# Designing a minibinder for holo-[acyl-carrier-protein] synthase

The target is holo-[acyl-carrier-protein] synthase from Borreliaceae, the enzyme that attaches a phosphopantetheine arm to acyl carrier protein. The site lies mostly on β-strands, which present both hydrophobic and polar side chains.

Target sequence: MKSIGCDIIKVERFKNFLENKKKMERFFTHKEIENFKLKGGSIIESLAGKFAAKESLIKALSPLLQYKINYTLKDIEVIKSLKGNAEFCLHNEVEKFAIKMNLKLYLTISHEKEYAIAFVIVEN

Starting minibinder, 68 residues: HHGYWRRVLPLMTPEQKKIFRLLVKAIRRALRQFAAANGVDRSEAEIRHDAKEIAASILRPIFGLPPQ

All structures and outcomes here are computed predictions, untested by experiment. Each candidate is built from and compared with the reference, the best design so far. Substituted residues belong to the binder, and their contact partners belong to the target.

## L23P+L59F

Leu23 in helix 2 rests against the target's Cys6 and Ile117, while Leu59 in helix 3 grazes Ile8. Where L23P+L59F is made, predicted affinity slips. No reliable complex emerges, possibly because proline disrupts the helix's hydrogen bonding.

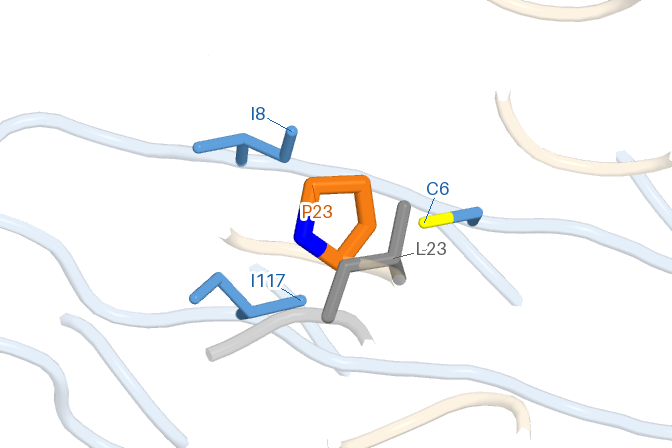
L23P near target Cys6, Ile8 and Ile117, with the old side chain gray, the new one orange and target residues blue. Each close-up shows one of several predicted models, with close polar atoms joined by dashes; a bond that most other predictions lack is treated as absent in the text.

## E15D+I27L

In helix 2, Glu15 lies against and hydrogen-bonds to the target's Tyr115, and Ile27 meets Phe119. E15D+I27L lowers predicted affinity sharply and leaves the binder's placement uncertain. Aspartate's shorter reach or leucine's different branching could be responsible.

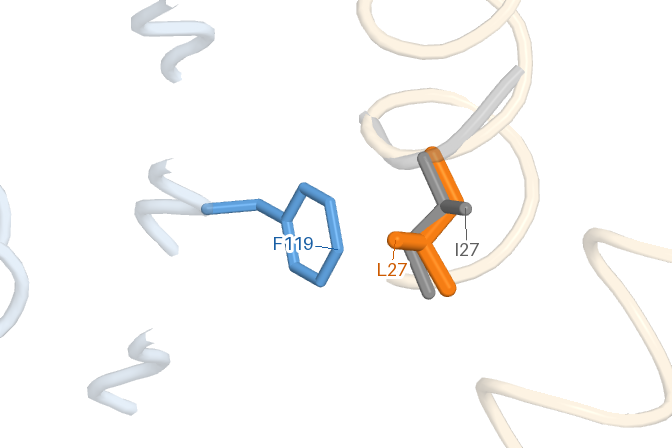
I27L beside target Phe119, overlaid on the reference pose.

## K25L+L59F

Lys25 in helix 2 only brushes the target's Ser110, as Leu59 does Ile8. Consider K25L+L59F, which is predicted to worsen binding. Its geometry is unresolved. Both candidates containing Phe59 have lost ground, but neither isolates it.

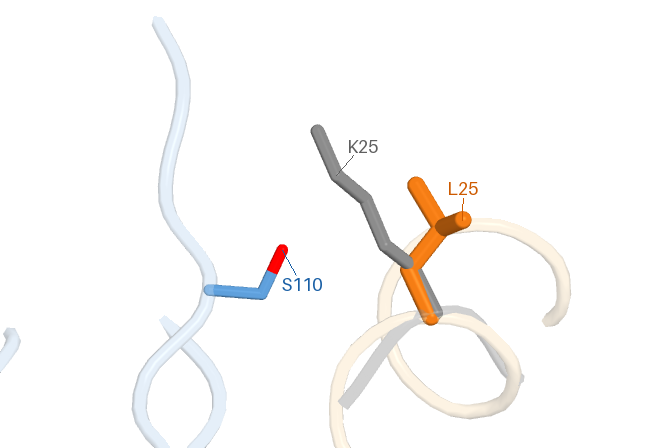
K25L beside target Ser110.

## N38K

Asn38 in helix 2 lightly contacts the target's Tyr106 and Glu123. With N38K in place, the binder is expected to bind about as well, and the reference stays. Lysine forms a salt bridge with Glu123, whose benefit may be offset by the cost of shedding water.

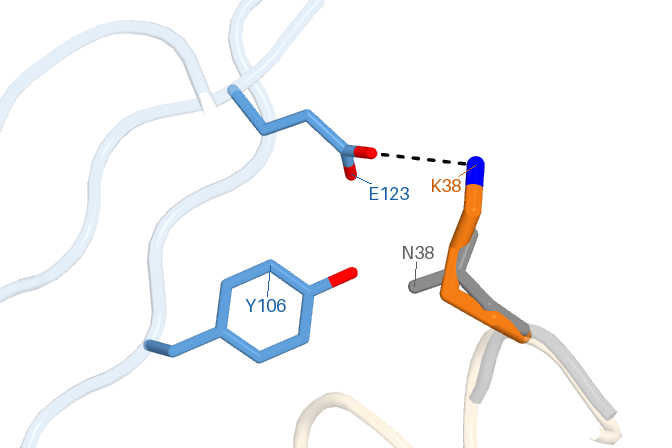
N38K near target Tyr106 and Glu123.

## L22I+I27M

Leu22 in helix 2 nestles among the target's Ser110, His111, Glu112, Tyr115 and Ile117, while Ile27 meets Phe119. Where L22I+I27M is made, modelled affinity falls. No dependable arrangement is found. Both replacements are hydrophobic, which suggests that shape also matters.

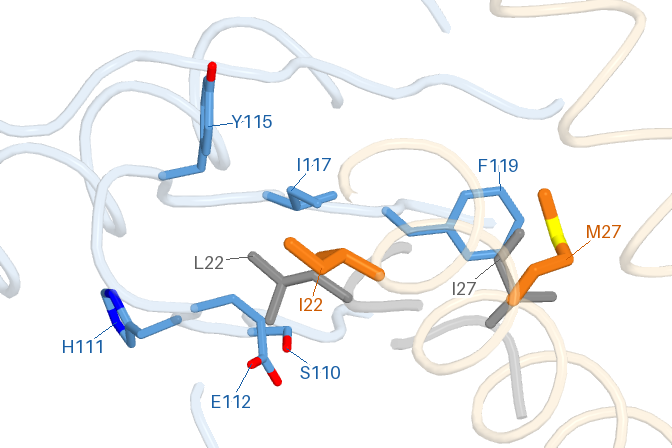
L22I+I27M with target Ser110, His111, Glu112, Tyr115, Ile117 and Phe119.

## A26S+Q33L

In helix 2, Ala26 hydrogen-bonds through its backbone to the target's Thr108, and Gln33 skims Asn85 and Tyr106 through Thr108. A26S+Q33L keeps predicted affinity roughly unchanged and is not retained. Ser26 adds hydrogen bonds to Thr108 and Ser110, Leu33 remains peripheral, and binder Lys18 reaches Glu112. The new bonds may merely replace bonds to water.

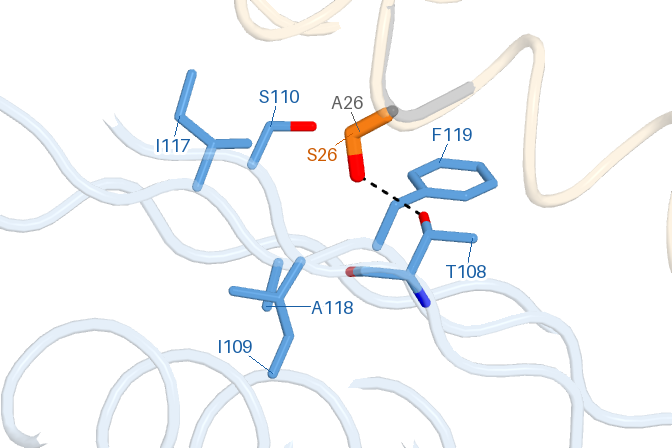
A26S near target Thr108, Ser110, Ile117 and Phe119.

## L22F+A37L

Leu22 sits by the target's Tyr115 and Ile117, and Ala37 in helix 2 touches Tyr106. Consider L22F+A37L, which weakens computed binding. The binder cannot be placed with confidence, and either larger side chain might crowd the interface.

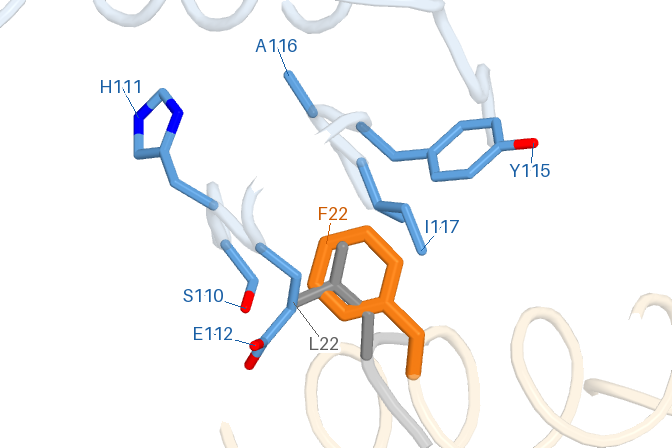
L22F near target Ser110, His111, Glu112, Tyr115 and Ile117.

## E15F+A30K

Glu15 bonds to the target's Tyr115, while Ala30 in helix 2 lies against Thr108 and Phe119. With E15F+A30K in place, the binder is expected to bind less well. The complex is uncertain, but phenylalanine cannot keep glutamate's hydrogen bond, and lysine may bring bulk and charge into a tight space.

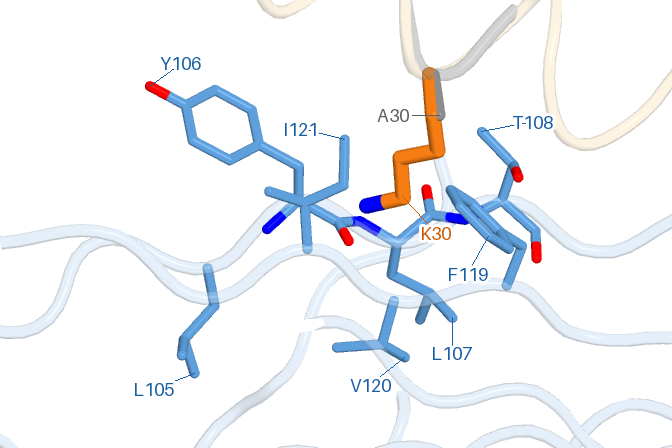
A30K near target Thr108, Phe119 and Ile121, overlaid on the reference pose.

## A37I

Ala37 presents a single methyl group to the target's Tyr106. Where A37I is made, predicted affinity drops. No trustworthy structure results, but this lone substitution, consistent with the earlier leucine candidate, suggests limited room.

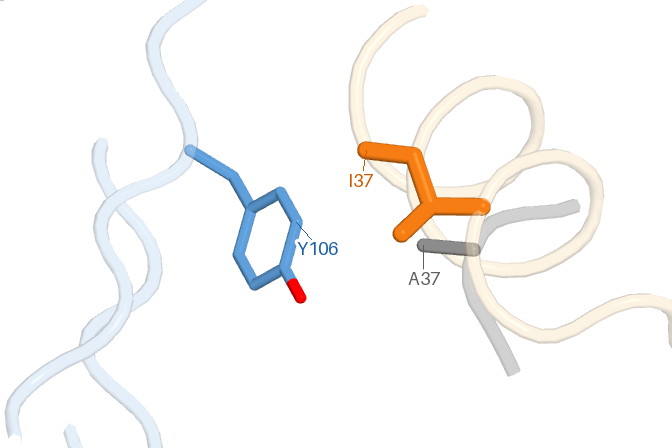
A37I beside target Tyr106.

## I27K+I58A

Ile27 and Ile58, the latter in helix 3, share the target's Phe119, and Ile58 also meets Cys6. I27K+I58A greatly lowers modelled affinity, with no settled binding mode. Adding charge and removing nonpolar surface probably both suit this hydrophobic patch poorly.

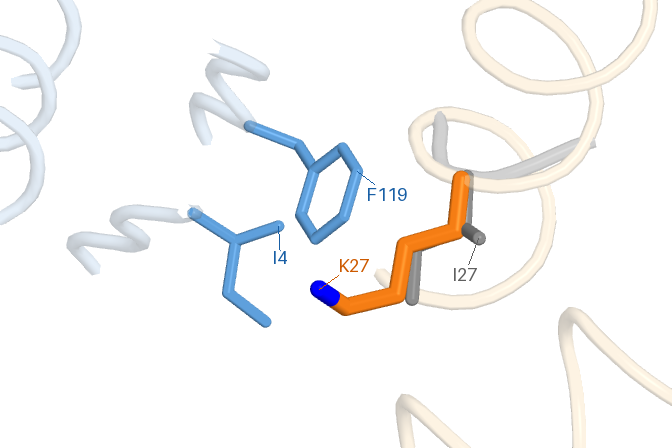
I27K near target Ile4 and Phe119, overlaid on the reference pose.

## E15H+I58L

Glu15 engages the target's Tyr115, and Ile58 covers Cys6 and Phe119. Consider E15H+I58L, which worsens predicted binding. Without a reliable structure, a disturbed hydrogen bond and altered packing remain equally plausible causes.

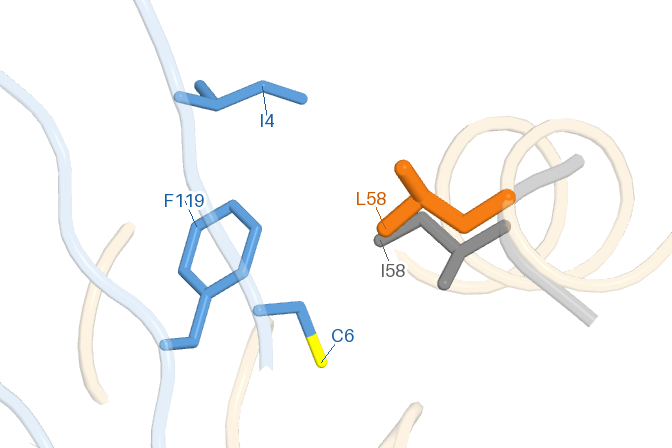
I58L near target Ile4, Cys6 and Phe119.

## E15Y+F34L

Glu15 contacts the target's Tyr115, while Phe34, farther along helix 2, spans Tyr106, Ile121 and Glu123. With E15Y+F34L in place, weaker binding is predicted, and the placement is doubtful. Every candidate replacing Glu15 has fared worse so far, though always with a second substitution.

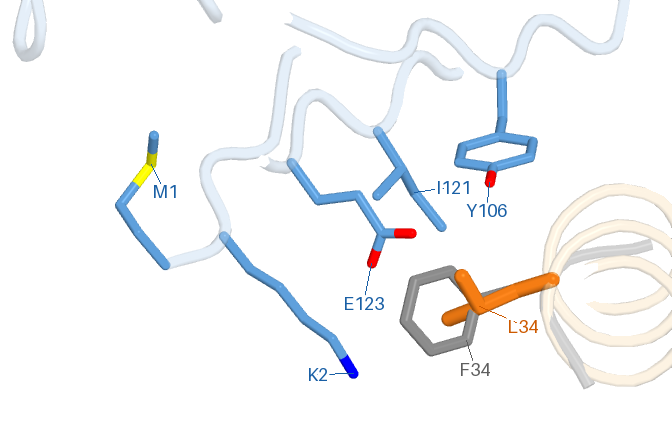
F34L near target Lys2, Tyr106, Ile121 and Glu123.

## I27V

Ile27 leans on the target's Phe119. Where I27V is made, predicted affinity climbs steeply, and this candidate becomes the reference. Valine keeps the same partner and the β-branched shape with one carbon fewer. It may fit more easily, but the contacts do not explain so large a gain.

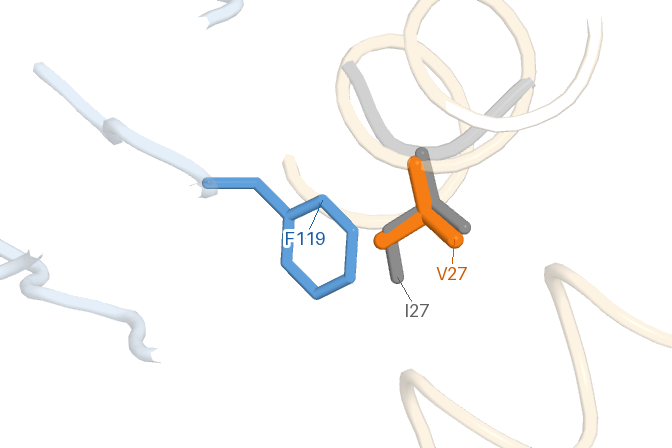
I27V beside target Phe119.

## L22E+Q33L

Leu22 now contacts the target's Ser110, Glu112, Tyr115 and Ile117, while Gln33 skims Tyr106 through Thr108. L22E+Q33L lowers computed affinity severely and yields no convincing complex. Because Q33L was tolerated alongside A26S, the likelier cause is a partly buried negative charge near Glu112.

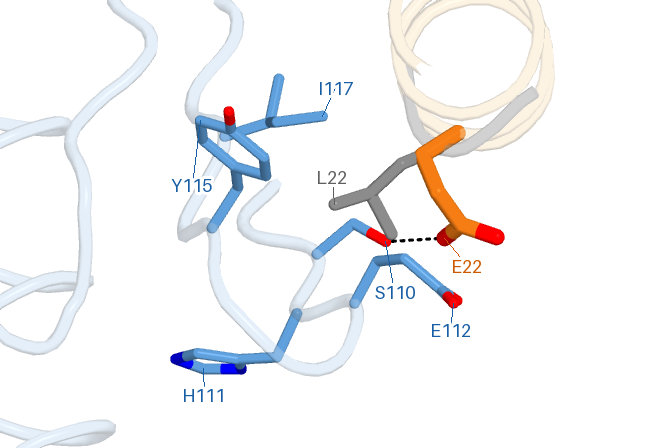
L22E among target Ser110, His111, Glu112, Tyr115 and Ile117.

## E15K

Glu15 still touches and hydrogen-bonds to the target's Tyr115. Consider E15K, which is predicted to weaken binding greatly. The new contacts are uncertain. Lysine's side chain cannot accept a hydrogen bond as glutamate's does, and the target's nearby Lys10 may repel it.

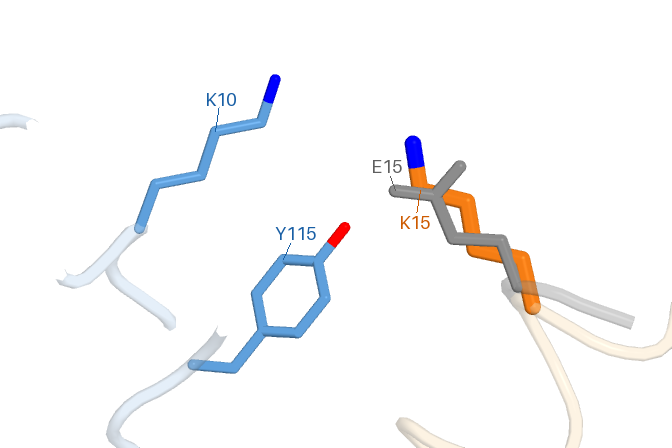
E15K near target Lys10 and Tyr115.

## V27I+D50E

Val27 meets the target's Phe119, whereas Asp50 in helix 3 has no lasting partner. With V27I+D50E in place, the binder is expected to bind better and becomes the reference. Ile27 contacts Phe119 again, and Glu50 stays off the interface. Only D50E now distinguishes the design from the start, so it appears beneficial, perhaps because glutamate favors helices more than aspartate does.

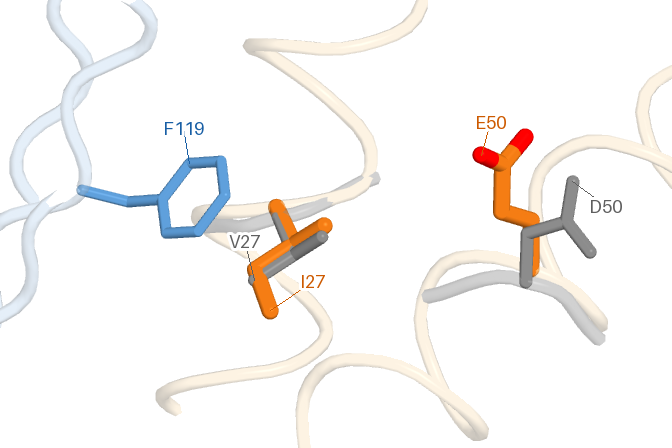
V27I+D50E, with target Phe119.

## L22F+L23V

Leu22 occupies its niche beside the target's Tyr115, and Leu23 touches Cys6 and Ile117. Where L22F+L23V is made, predicted affinity plunges. Phe22 keeps the same neighbors, while Val23 trades Cys6 for Ile8. Elsewhere, binder Ala26, Gln33 and Ile54 gain contacts, but Glu15 loses target Tyr115 and Lys18 loses its salt bridge to target Glu114. The helix may have shifted unfavorably.

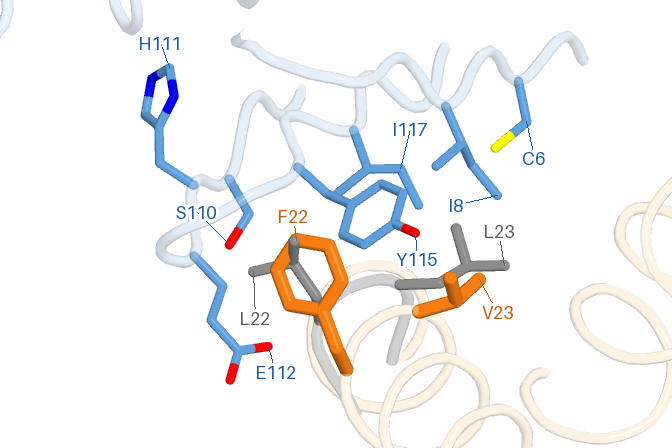
L22F+L23V near target Cys6, Ile8, Glu112, Tyr115 and Ile117.

## H1N+F34L

His1, in the terminal loop, makes no persistent contact, while Phe34 meets the target's Lys2, Tyr106, Ile121 and Glu123. H1N+F34L raises predicted affinity and is carried forward. Leu34 retains Lys2 and Tyr106, and binder Asn38 gains a hydrogen bond to Glu123. The smaller leucine may make room for that bond, although neither substitution is tested alone. The earlier loss with E15Y+F34L may therefore reflect E15Y.

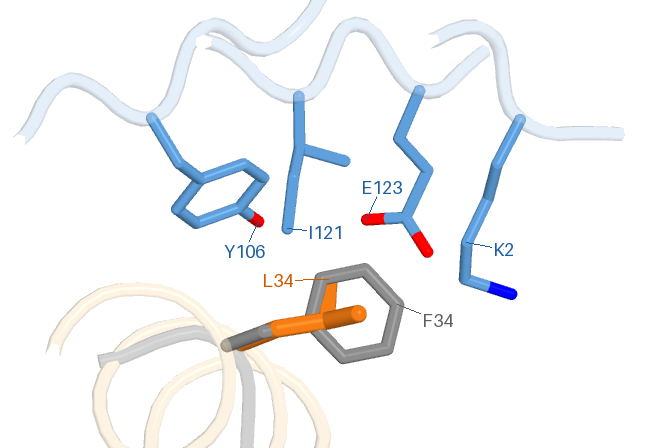
F34L among target Lys2, Tyr106, Ile121 and Glu123.

## I27T+V40E

Ile27 rests on the target's Phe119, and Val40 lies in a loop with no stable target contact. Consider I27T+V40E, which makes modelled binding far weaker. Thr27 still meets Phe119, but binder Arg29 and Asn38 lose hydrogen bonds to Ser110 and Glu123, respectively, and binder Ala30 leaves Thr108. A hydroxyl may suit the aromatic patch poorly, though Glu40 could also contribute.

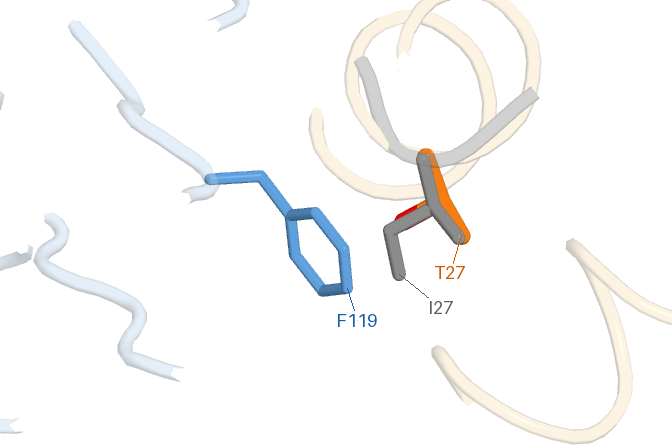
I27T beside target Phe119.

## The final design: H1N+F34L+D50E

The best design carries H1N+F34L+D50E and is predicted to bind far better than the start, with a confidently modelled interface.

Final sequence: NHGYWRRVLPLMTPEQKKIFRLLVKAIRRALRQLAAANGVDRSEAEIRHEAKEIAASILRPIFGLPPQ

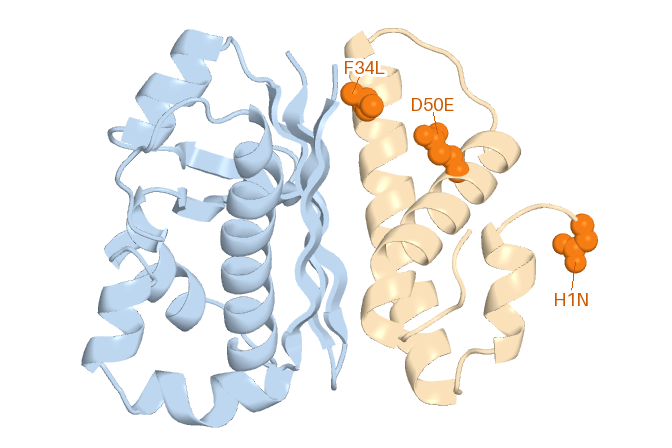
The final complex, with the target pale blue, the binder pale orange and side chains that differ from the start as orange spheres.

## What this target wants

The predictions favor a hydrophobic core supplied by binder helices 2 and 3: Ile19 against the target's Ile8 and Tyr115, Leu22 and Leu23 around Ile117, and isoleucine or valine at position 27 joining Ile54 and Ile58 around Phe119. Small side chains appear to suit binder positions 26, 30 and 37, and leucine suffices at 34.

Around this core, they favor polar links from binder to target: Glu15 to Tyr115, Lys18 to Glu114, Arg29 to Ser110 and the Ile109 backbone, and Asn38 to Glu123. Glutamate at binder position 50 is favored even without a steady contact.

The predictions argue against replacing Glu15 or enlarging Ala37. Less directly, paired substitutions warn against proline in helix 2, reshaping Leu22, and charged or polar side chains at positions 22, 27 and 30. An added salt bridge or hydrogen bond does not by itself ensure better predicted binding.